The target is ribonuclease P protein component 3.

Target sequence: MCIKPRTRRDAGDLAALAALTNIGGVAVEVNDDDWGFVRRVFEDAGLTVLRRVTIEVRKAGDVPRVASEARKKGYDIVAVLPLSDEAARYAARDERVDLVVVRPGMARLVDSSQAGLHRMGGGAVELQVTPLLSQKQGFRTLMVVSRRAVAYSVPLVVSSCATTMWEFIPPRSIEALLSALGVPENYAKAFTYSHPWSIARRRMRRD

Starting minibinder: MKKPKKEELNKLLKKIKKLLLKNPDAFGMSEEDVDSLIKQLQKMIDDAYDNDDASDEAIKMFDNILDDLEEDVDASEKK

The two are predicted to dock like this:
């Protein structure tokens, strides 16, 4: 489950909520100054904490450099937010990149070519529910991408990425949302549980 | 959240439900699918109950959802 606490108080609120939802772990994205505090807050709530970063990349040629830098800094989960289709394609095949974040207007990216690239890299496309629903075309993107991931067998991760406690959407509610949007039950469970776990597990076991 | 903001969210939710039920082919959603979606959106309203800043963000979010759906209906009618 992706969580991006806006403040240290929000981290406390989100940790309490996440602990109540029977999830085992969180991928937390915060600035460097807050990391130590926020990690402790979530660990004290009984959650496994992975350190996450999202890197905006426009040029495909920059992906190897930024991915390598993120791994050297010790992030557990590396996500690329591509500002071009070429960057999205390159990031998908790069083994150092765990997640390719979809923005509104990028639904066509989710095709059989992207599926093949993710098979090479081992990562997935990511839908961030809370940020998408707060943007124009966000709901359409959520609906269209989730359906296309089924149709083209693209590995997909769907999480809340909440910044405050009210934005937090538990995994069971995300699964129910996907089912309501026409995603078959087995895929809705995979996108919410199995795929995120597979991504997290490969980074934890290699320590 | 304050009662007037909760009422505004509930009004937006009713508009979303009505639009989805009126246009089942445009969205590929059964009546059961619509009911499930509305329950999830209602839960978001209930969870935002005691936070005014969260209430403003939820209103913006549901307004965006309604706008997206209205655009899709307009696009469908041009076909």
């Amino acid at each position: 489950m992706c969580i991006k606490p806006r403040t240290r108080r929000d981290a406390g609120d989100l940790a309490a909520l996440a602990a109540l939802t029977n999830i085992g772990g969180v991928a937390v994205e915060v600035n460097d100054d807050d990391w130590g505090f926020v990690r402790r807050v979530f660990e004290d709530a009984g959650l496994t904490v992975l350190r996450r970063v999202t890197i905006e990349v426009r040029k495909a040629g920059d992906v190897p450099r930024v991915a390598s830098e993120a791994r050297k800094k010790g992030y557990d989960i590396v996500a690329v937010l591509p500002l071009s289709d070429e960057a999205a394609r390159y990031a998908a095949r790069d083994e150092r990149v765990d997640l390719v974040v979809v923005r509104p207007g990028m639904a066509r990216l989710v095709d059989s070519s992207q599926a093949g690239l993710h098979r090479m890299g081992g990562g997935a496309v990511e839908l961030q529910v809370t940020p998408l629903l707060s943007q124009k075309q966000g709901f359409r993107t959520l609906m269209v991408v989730s359906r296309r991931a089924v149709a083209y067998s693209v590995p997909l991760v769907v999480s809340s990425c909440a910044t405050t406690m009210w934005e937090f959407i538990p995994p069971r509610s995300i699964e129910a949302l996907l089912s309501a949007l026409g995603v078959p039950e087995n895929y809705a469970k995979a996108f919410t549980y199995s795929h995120p776990w597979s991504i997290a597990r490969r980074r934890m076991r290699r320590d | 959240m304050k009662k007037p903001k909760k009422e505004e969210l509930n009004k937006l939710l009713k508009k979303i439900k009505k639009l989805l039920l009126k246009n089942p082919d445009a969205f590929g959603m059964s009546e059961e699918d619509v009911d499930s979606l509305i329950k999830q959106l209602q839960k978001m309203i209930d969870d935002a109950y005691d936070n005014d800043d969260a209430s403003d963000e939820a209103i913006k979010m549901f307004d965006n959802i309604l706008d997206d759906l209205e655009e899709d209906v307009d696009a469908s009618e041009k076909k």

All structures and outcomes here are a model's predictions, and none comes from an experiment.

Binding with D33V is predicted to worsen. The change replaces a negative charge in the binder's second helix with a small hydrophobic side chain. Neither version can be placed reliably on the target, so contacts offer no explanation. The starting sequence remains the reference, the best design so far and the one new changes are made to.

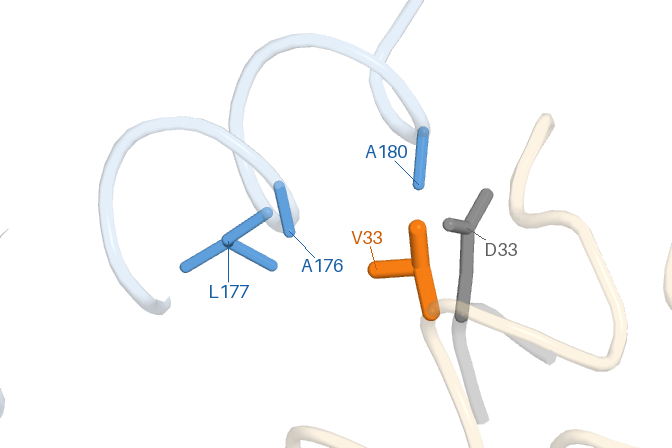
D33V near target residues A176, L177 and A180, with the old binder overlaid on the new pose, the old side chain gray, the new one orange and the target's residues blue. Throughout, dashed lines are the polar contacts of just the one model drawn; the discussion ignores those that don't recur across predictions.

With D33T/M61E/E71L, the binder is expected to hold the target more loosely. Two acidic side chains go, and a new one replaces a methionine in the third helix. The binding position is still uncertain, and the three effects cannot be separated.

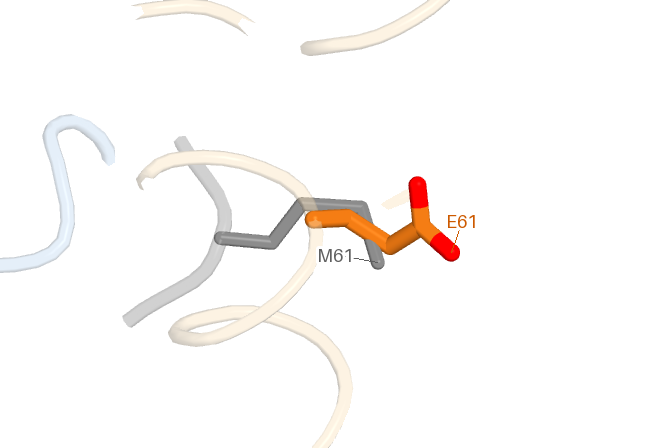
M61E in overlaid binders, with no target residue near enough to draw.

For predicted binding, L69S is detrimental. Serine offers less nonpolar surface than leucine and favors a helix less. Either could matter, but there is no dependable complex to check against.

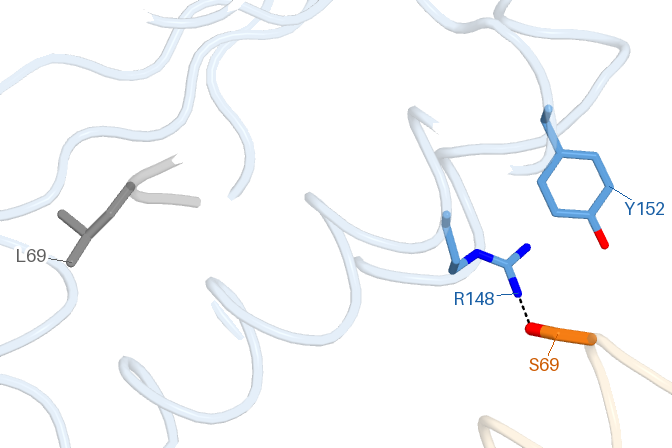
L69S in overlaid binders, beside target residues R148 and Y152.

Modelled binding with G28Y/M61D/D72E worsens. A flexible loop glycine in the binder becomes a bulky aromatic, while the third helix gains one acid and lengthens another. How this design meets the target is unresolved.

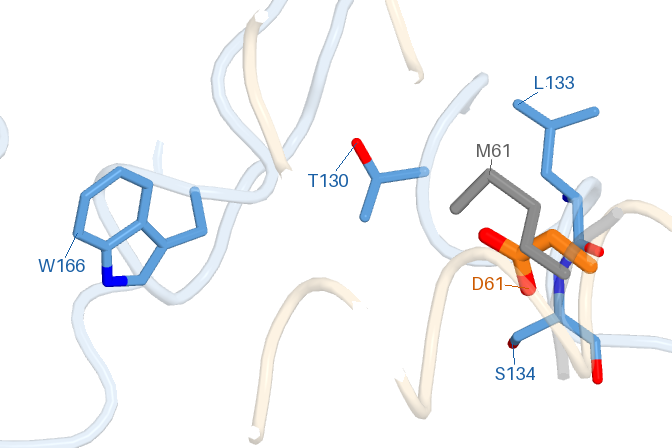
M61D with target residues T130, L133, S134 and W166.

N64D gives a looser predicted hold on the target. It adds a negative charge to the binder's third helix with little difference in shape, and no trustworthy contacts show why that hurts.

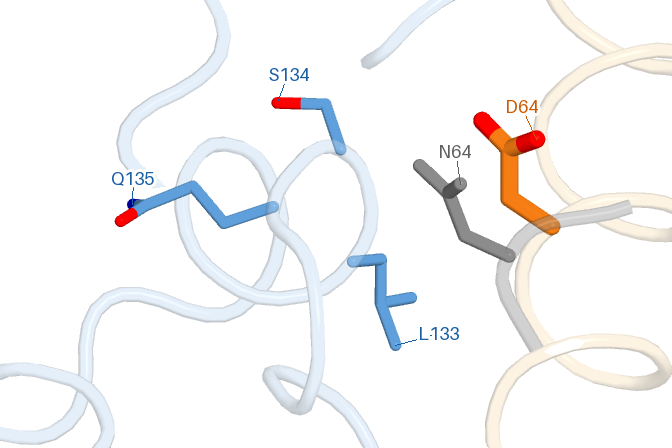
N64D with target residues L133, S134 and Q135.

For computed binding, A54L/A58S/M61E is detrimental, and the placement stays uncertain. Every design with an acid at binder position 61 has now lost ground, though always with other changes that could be responsible.

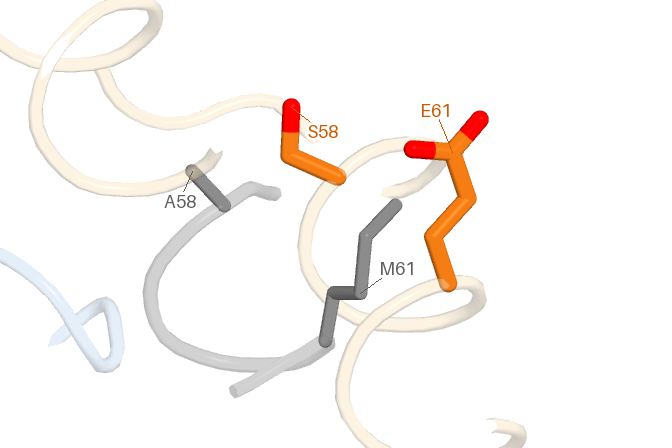
M61E and A58S in overlaid binders, with no target residue in drawing range.

Binding with I65F is expected to weaken. Binder position 65 stays hydrophobic but trades a branched side chain for a larger, flat ring. Shape may be the problem, although the complex is too uncertain to tell.

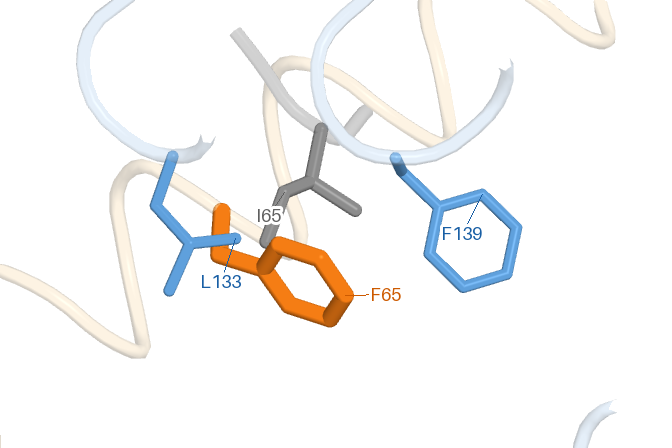
I65F with target residues L133 and F139.

With D33L/Q40V, the binder is predicted to bind more tightly, and this becomes the reference. It now takes a credible position, with its L33 against the target's G182 and its V40 against the target's A176 and L177. Nonpolar side chains plausibly suit this patch better than aspartate and glutamine, which are costly to bury without polar partners. Neither change can take the credit alone.

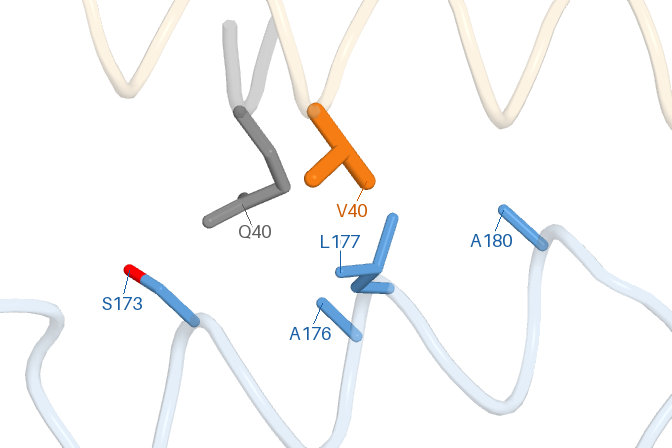
Q40V with target residues S173, A176, L177 and A180.

For predicted binding, L33Y/A54S/E71D is harmful. In the reference, binder L33 and A54 rest on target G182 and W166, respectively, while binder E71 forms a salt bridge with target K136 and a hydrogen bond to Q137. The new design has no reliable placement. Extra bulk at 33, polarity at 54 or shorter reach at 71 could each contribute.

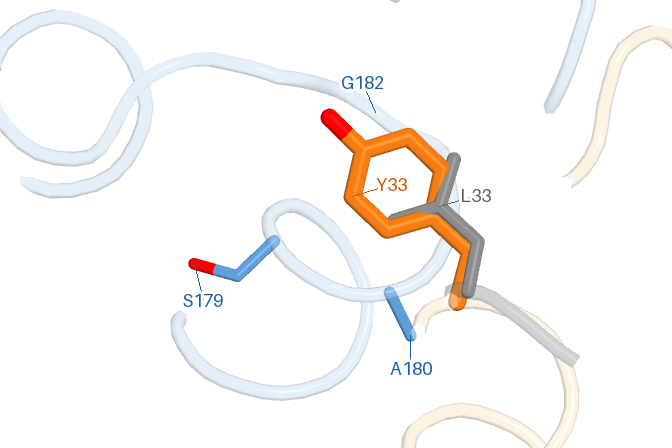
L33Y with target residues S179, A180 and G182.

Computed binding with M61W improves greatly, and the change is carried forward. The methionine lay against the target's L133. Tryptophan keeps that contact, reaches target E167 and I169, and hydrogen-bonds to S134. Its broad ring and polar NH appear well matched to a site that mixes nonpolar surface with a hydroxyl group.

Elsewhere, binder K60 and N64 gain contacts with target S134 and Q135, and binder D68 gains a hydrogen bond to the backbone of target R140. A hydrogen bond from the binder's G28 backbone to target R147 is lost.

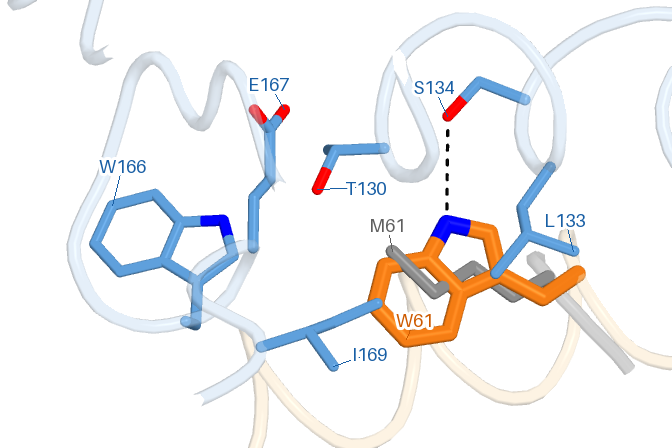
M61W with target residues T130, L133, S134, W166, E167 and I169.

S36M/L37Y/V40F leaves the binder with a far looser predicted grip. In the reference, its S36 meets target A180, its L37 meets F139 and A180, and its V40 meets A176 and L177. With all three enlarged, the model no longer settles on a complex, suggesting that this face of the second helix lacks room for so much bulk.

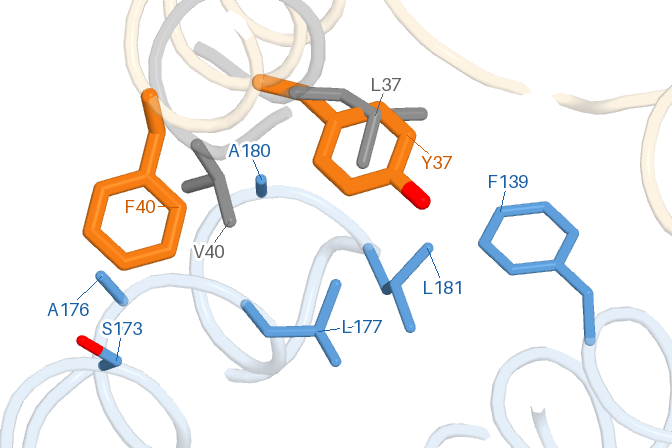
V40F and L37Y in overlaid binders, near target residues F139, A176, L177 and A180.

For modelled binding, S36A is strongly detrimental. Removing the hydroxyl leaves binder residue 36 still touching target A180, and the one contact lost lies elsewhere, between binder N64 and target Q135. The contacts do not account for so large a drop.

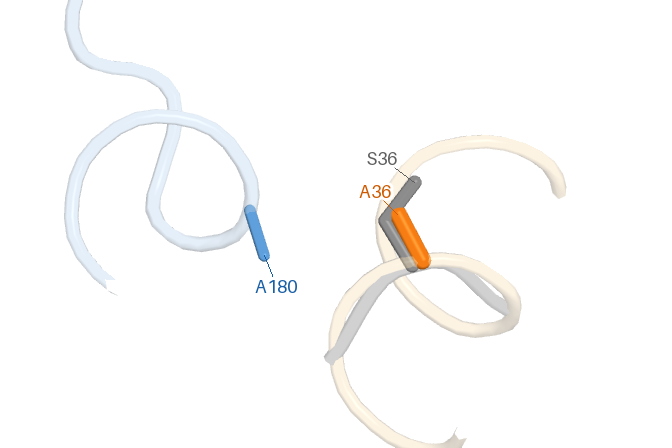
S36A beside target residue A180.

Predicted binding with L33N/N51S/D53E improves, making this the reference. Binder L33 sat against target A180 and G182, whereas asparagine only grazes those two and S179. At binder loop position 51, serine gains a contact with target W166 where asparagine had no lasting partner, and binder E53 touches W166 as aspartate did. Fuller coverage of that ring may help, but no change is tested alone.

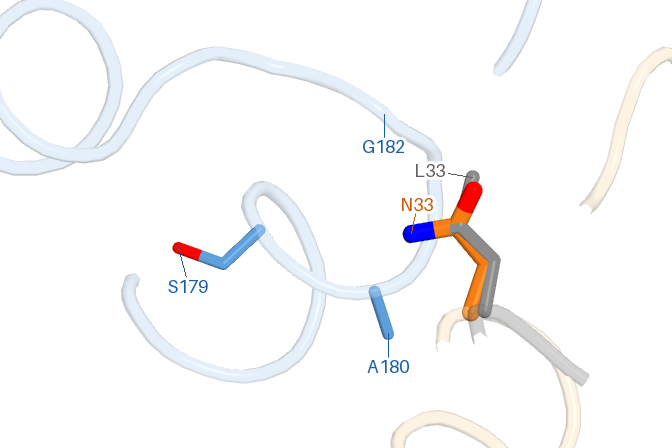
L33N with target residues S179, A180 and G182.

With E53D/W61V, the binder is expected to bind far more loosely. Its V61 touches target L133 and W166 but gives up E167, I169 and the hydrogen bond to S134, and its shorter D53 no longer stays on W166. Binder E57 also loses target W166 and E167, and binder K60 loses S134. A new hydrogen bond from binder N64 to the backbone of target Q135 does not compensate. Given the earlier gain from M61W alone, losing the tryptophan is probably much of the cause.

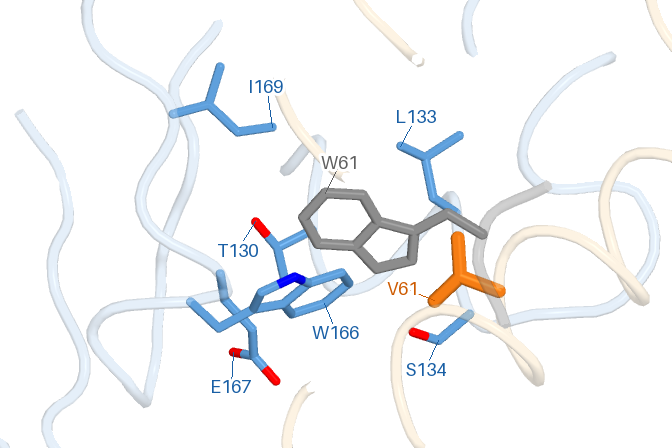
W61V with target residues T130, L133, S134, W166, E167 and I169.

For predicted binding, G28A/D68L is severely detrimental, leaving no dependable complex. In the reference, binder G28 only brushes target R147, but binder D68 hydrogen-bonds to the backbone of target Q137, G138, F139 and R140. A target helix begins there, and exposed NH groups at a helix start are natural partners for a carboxylate. Leucine's side chain cannot accept those bonds, a likely explanation, though the loop change may also matter.

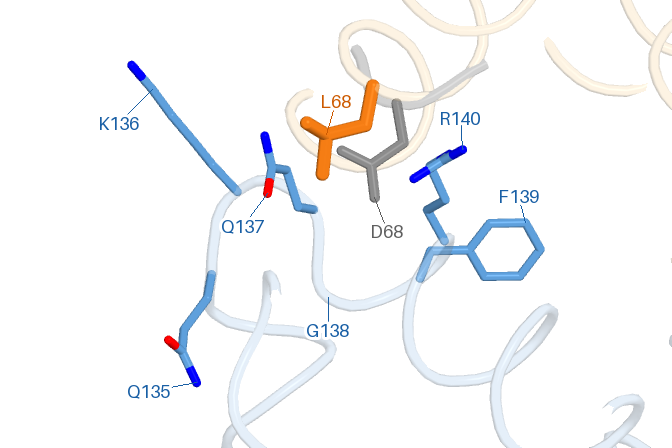
D68L in overlaid binders, near target residues Q137, G138, F139 and R140.

Computed binding with S36A/A54G/S76A holds about level, and the reference stays. Binder A36 keeps serine's contact with target A180, G54 only skims the target W166 that alanine rested on, and position 76 has no persistent contact either way. Binder L37 loses target A180. S36A was very costly alone on an earlier reference, so its effect seems to depend on the surrounding sequence in a way the contacts do not reveal.

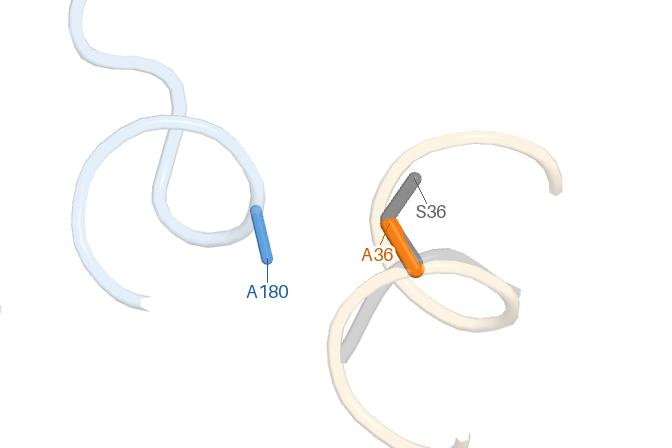
S36A next to target residue A180.

N33G/D68T makes the predicted hold much looser, and the binder's placement becomes uncertain. Its N33 had only glancing contacts with target S179, A180 and G182, though glycine there could destabilize the second helix. Threonine at 68 is polar but uncharged, and probably cannot replace aspartate's bonds to the target backbone from Q137 to R140.

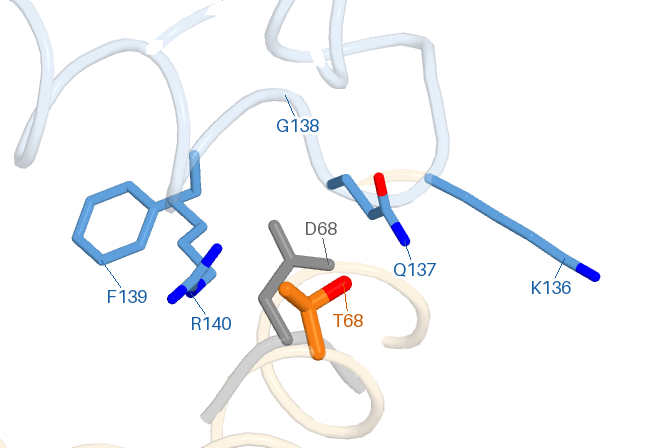
D68T in overlaid binders, near target residues K136, Q137, G138, F139 and R140.

For predicted binding, K6R is essentially neutral, and it is not kept. The change preserves a positive charge in the binder's first helix, at a position where neither side chain consistently reaches the target.

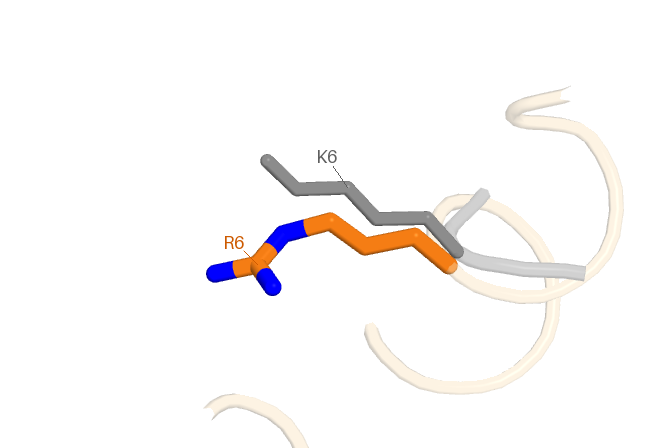
K6R, with no target residue close enough to show.

The best design overall carries D33N/Q40V/N51S/D53E/M61W relative to the start. It is predicted to bind far better, with a confidently modelled interface.

Final sequence: MKKPKKEELNKLLKKIKKLLLKNPDAFGMSEENVDSLIKVLQKMIDDAYDSDEASDEAIKWFDNILDDLEEDVDASEKK

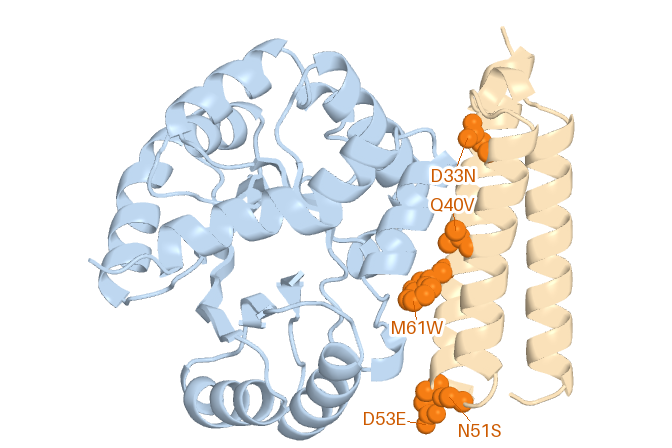
The whole final complex, with the target pale blue, the binder pale orange and side chains that differ from the start as orange spheres.

The predictions favor a binder that meets this target mainly through its second and third helices. The clearest preference is tryptophan at binder position 61, spanning target L133, E167 and I169 and hydrogen-bonding to S134. Aspartate at binder position 68 also looks important for engaging the target backbone from Q137 to R140, although both of its replacements came with another change. Nearby, hydrophobic binder residues L37, I65 and L69 cover target F139, binder N64 hydrogen-bonds to the backbone of target L133, and binder D72 pairs with target R140.

On the binder's second helix, the predictions favor modest bulk: serine at 36, leucine at 37 and valine at 40, facing the target's A176, L177 and A180 patch. Binder position 33 need not be hydrophobic. Around target W166, the favored arrangement combines the binder's small S51 and A54 with its longer E53 and E57. The things to avoid, on these predictions, are crowding the second helix with large side chains, putting a small or acidic residue at 61, and giving up the carboxylate at 68.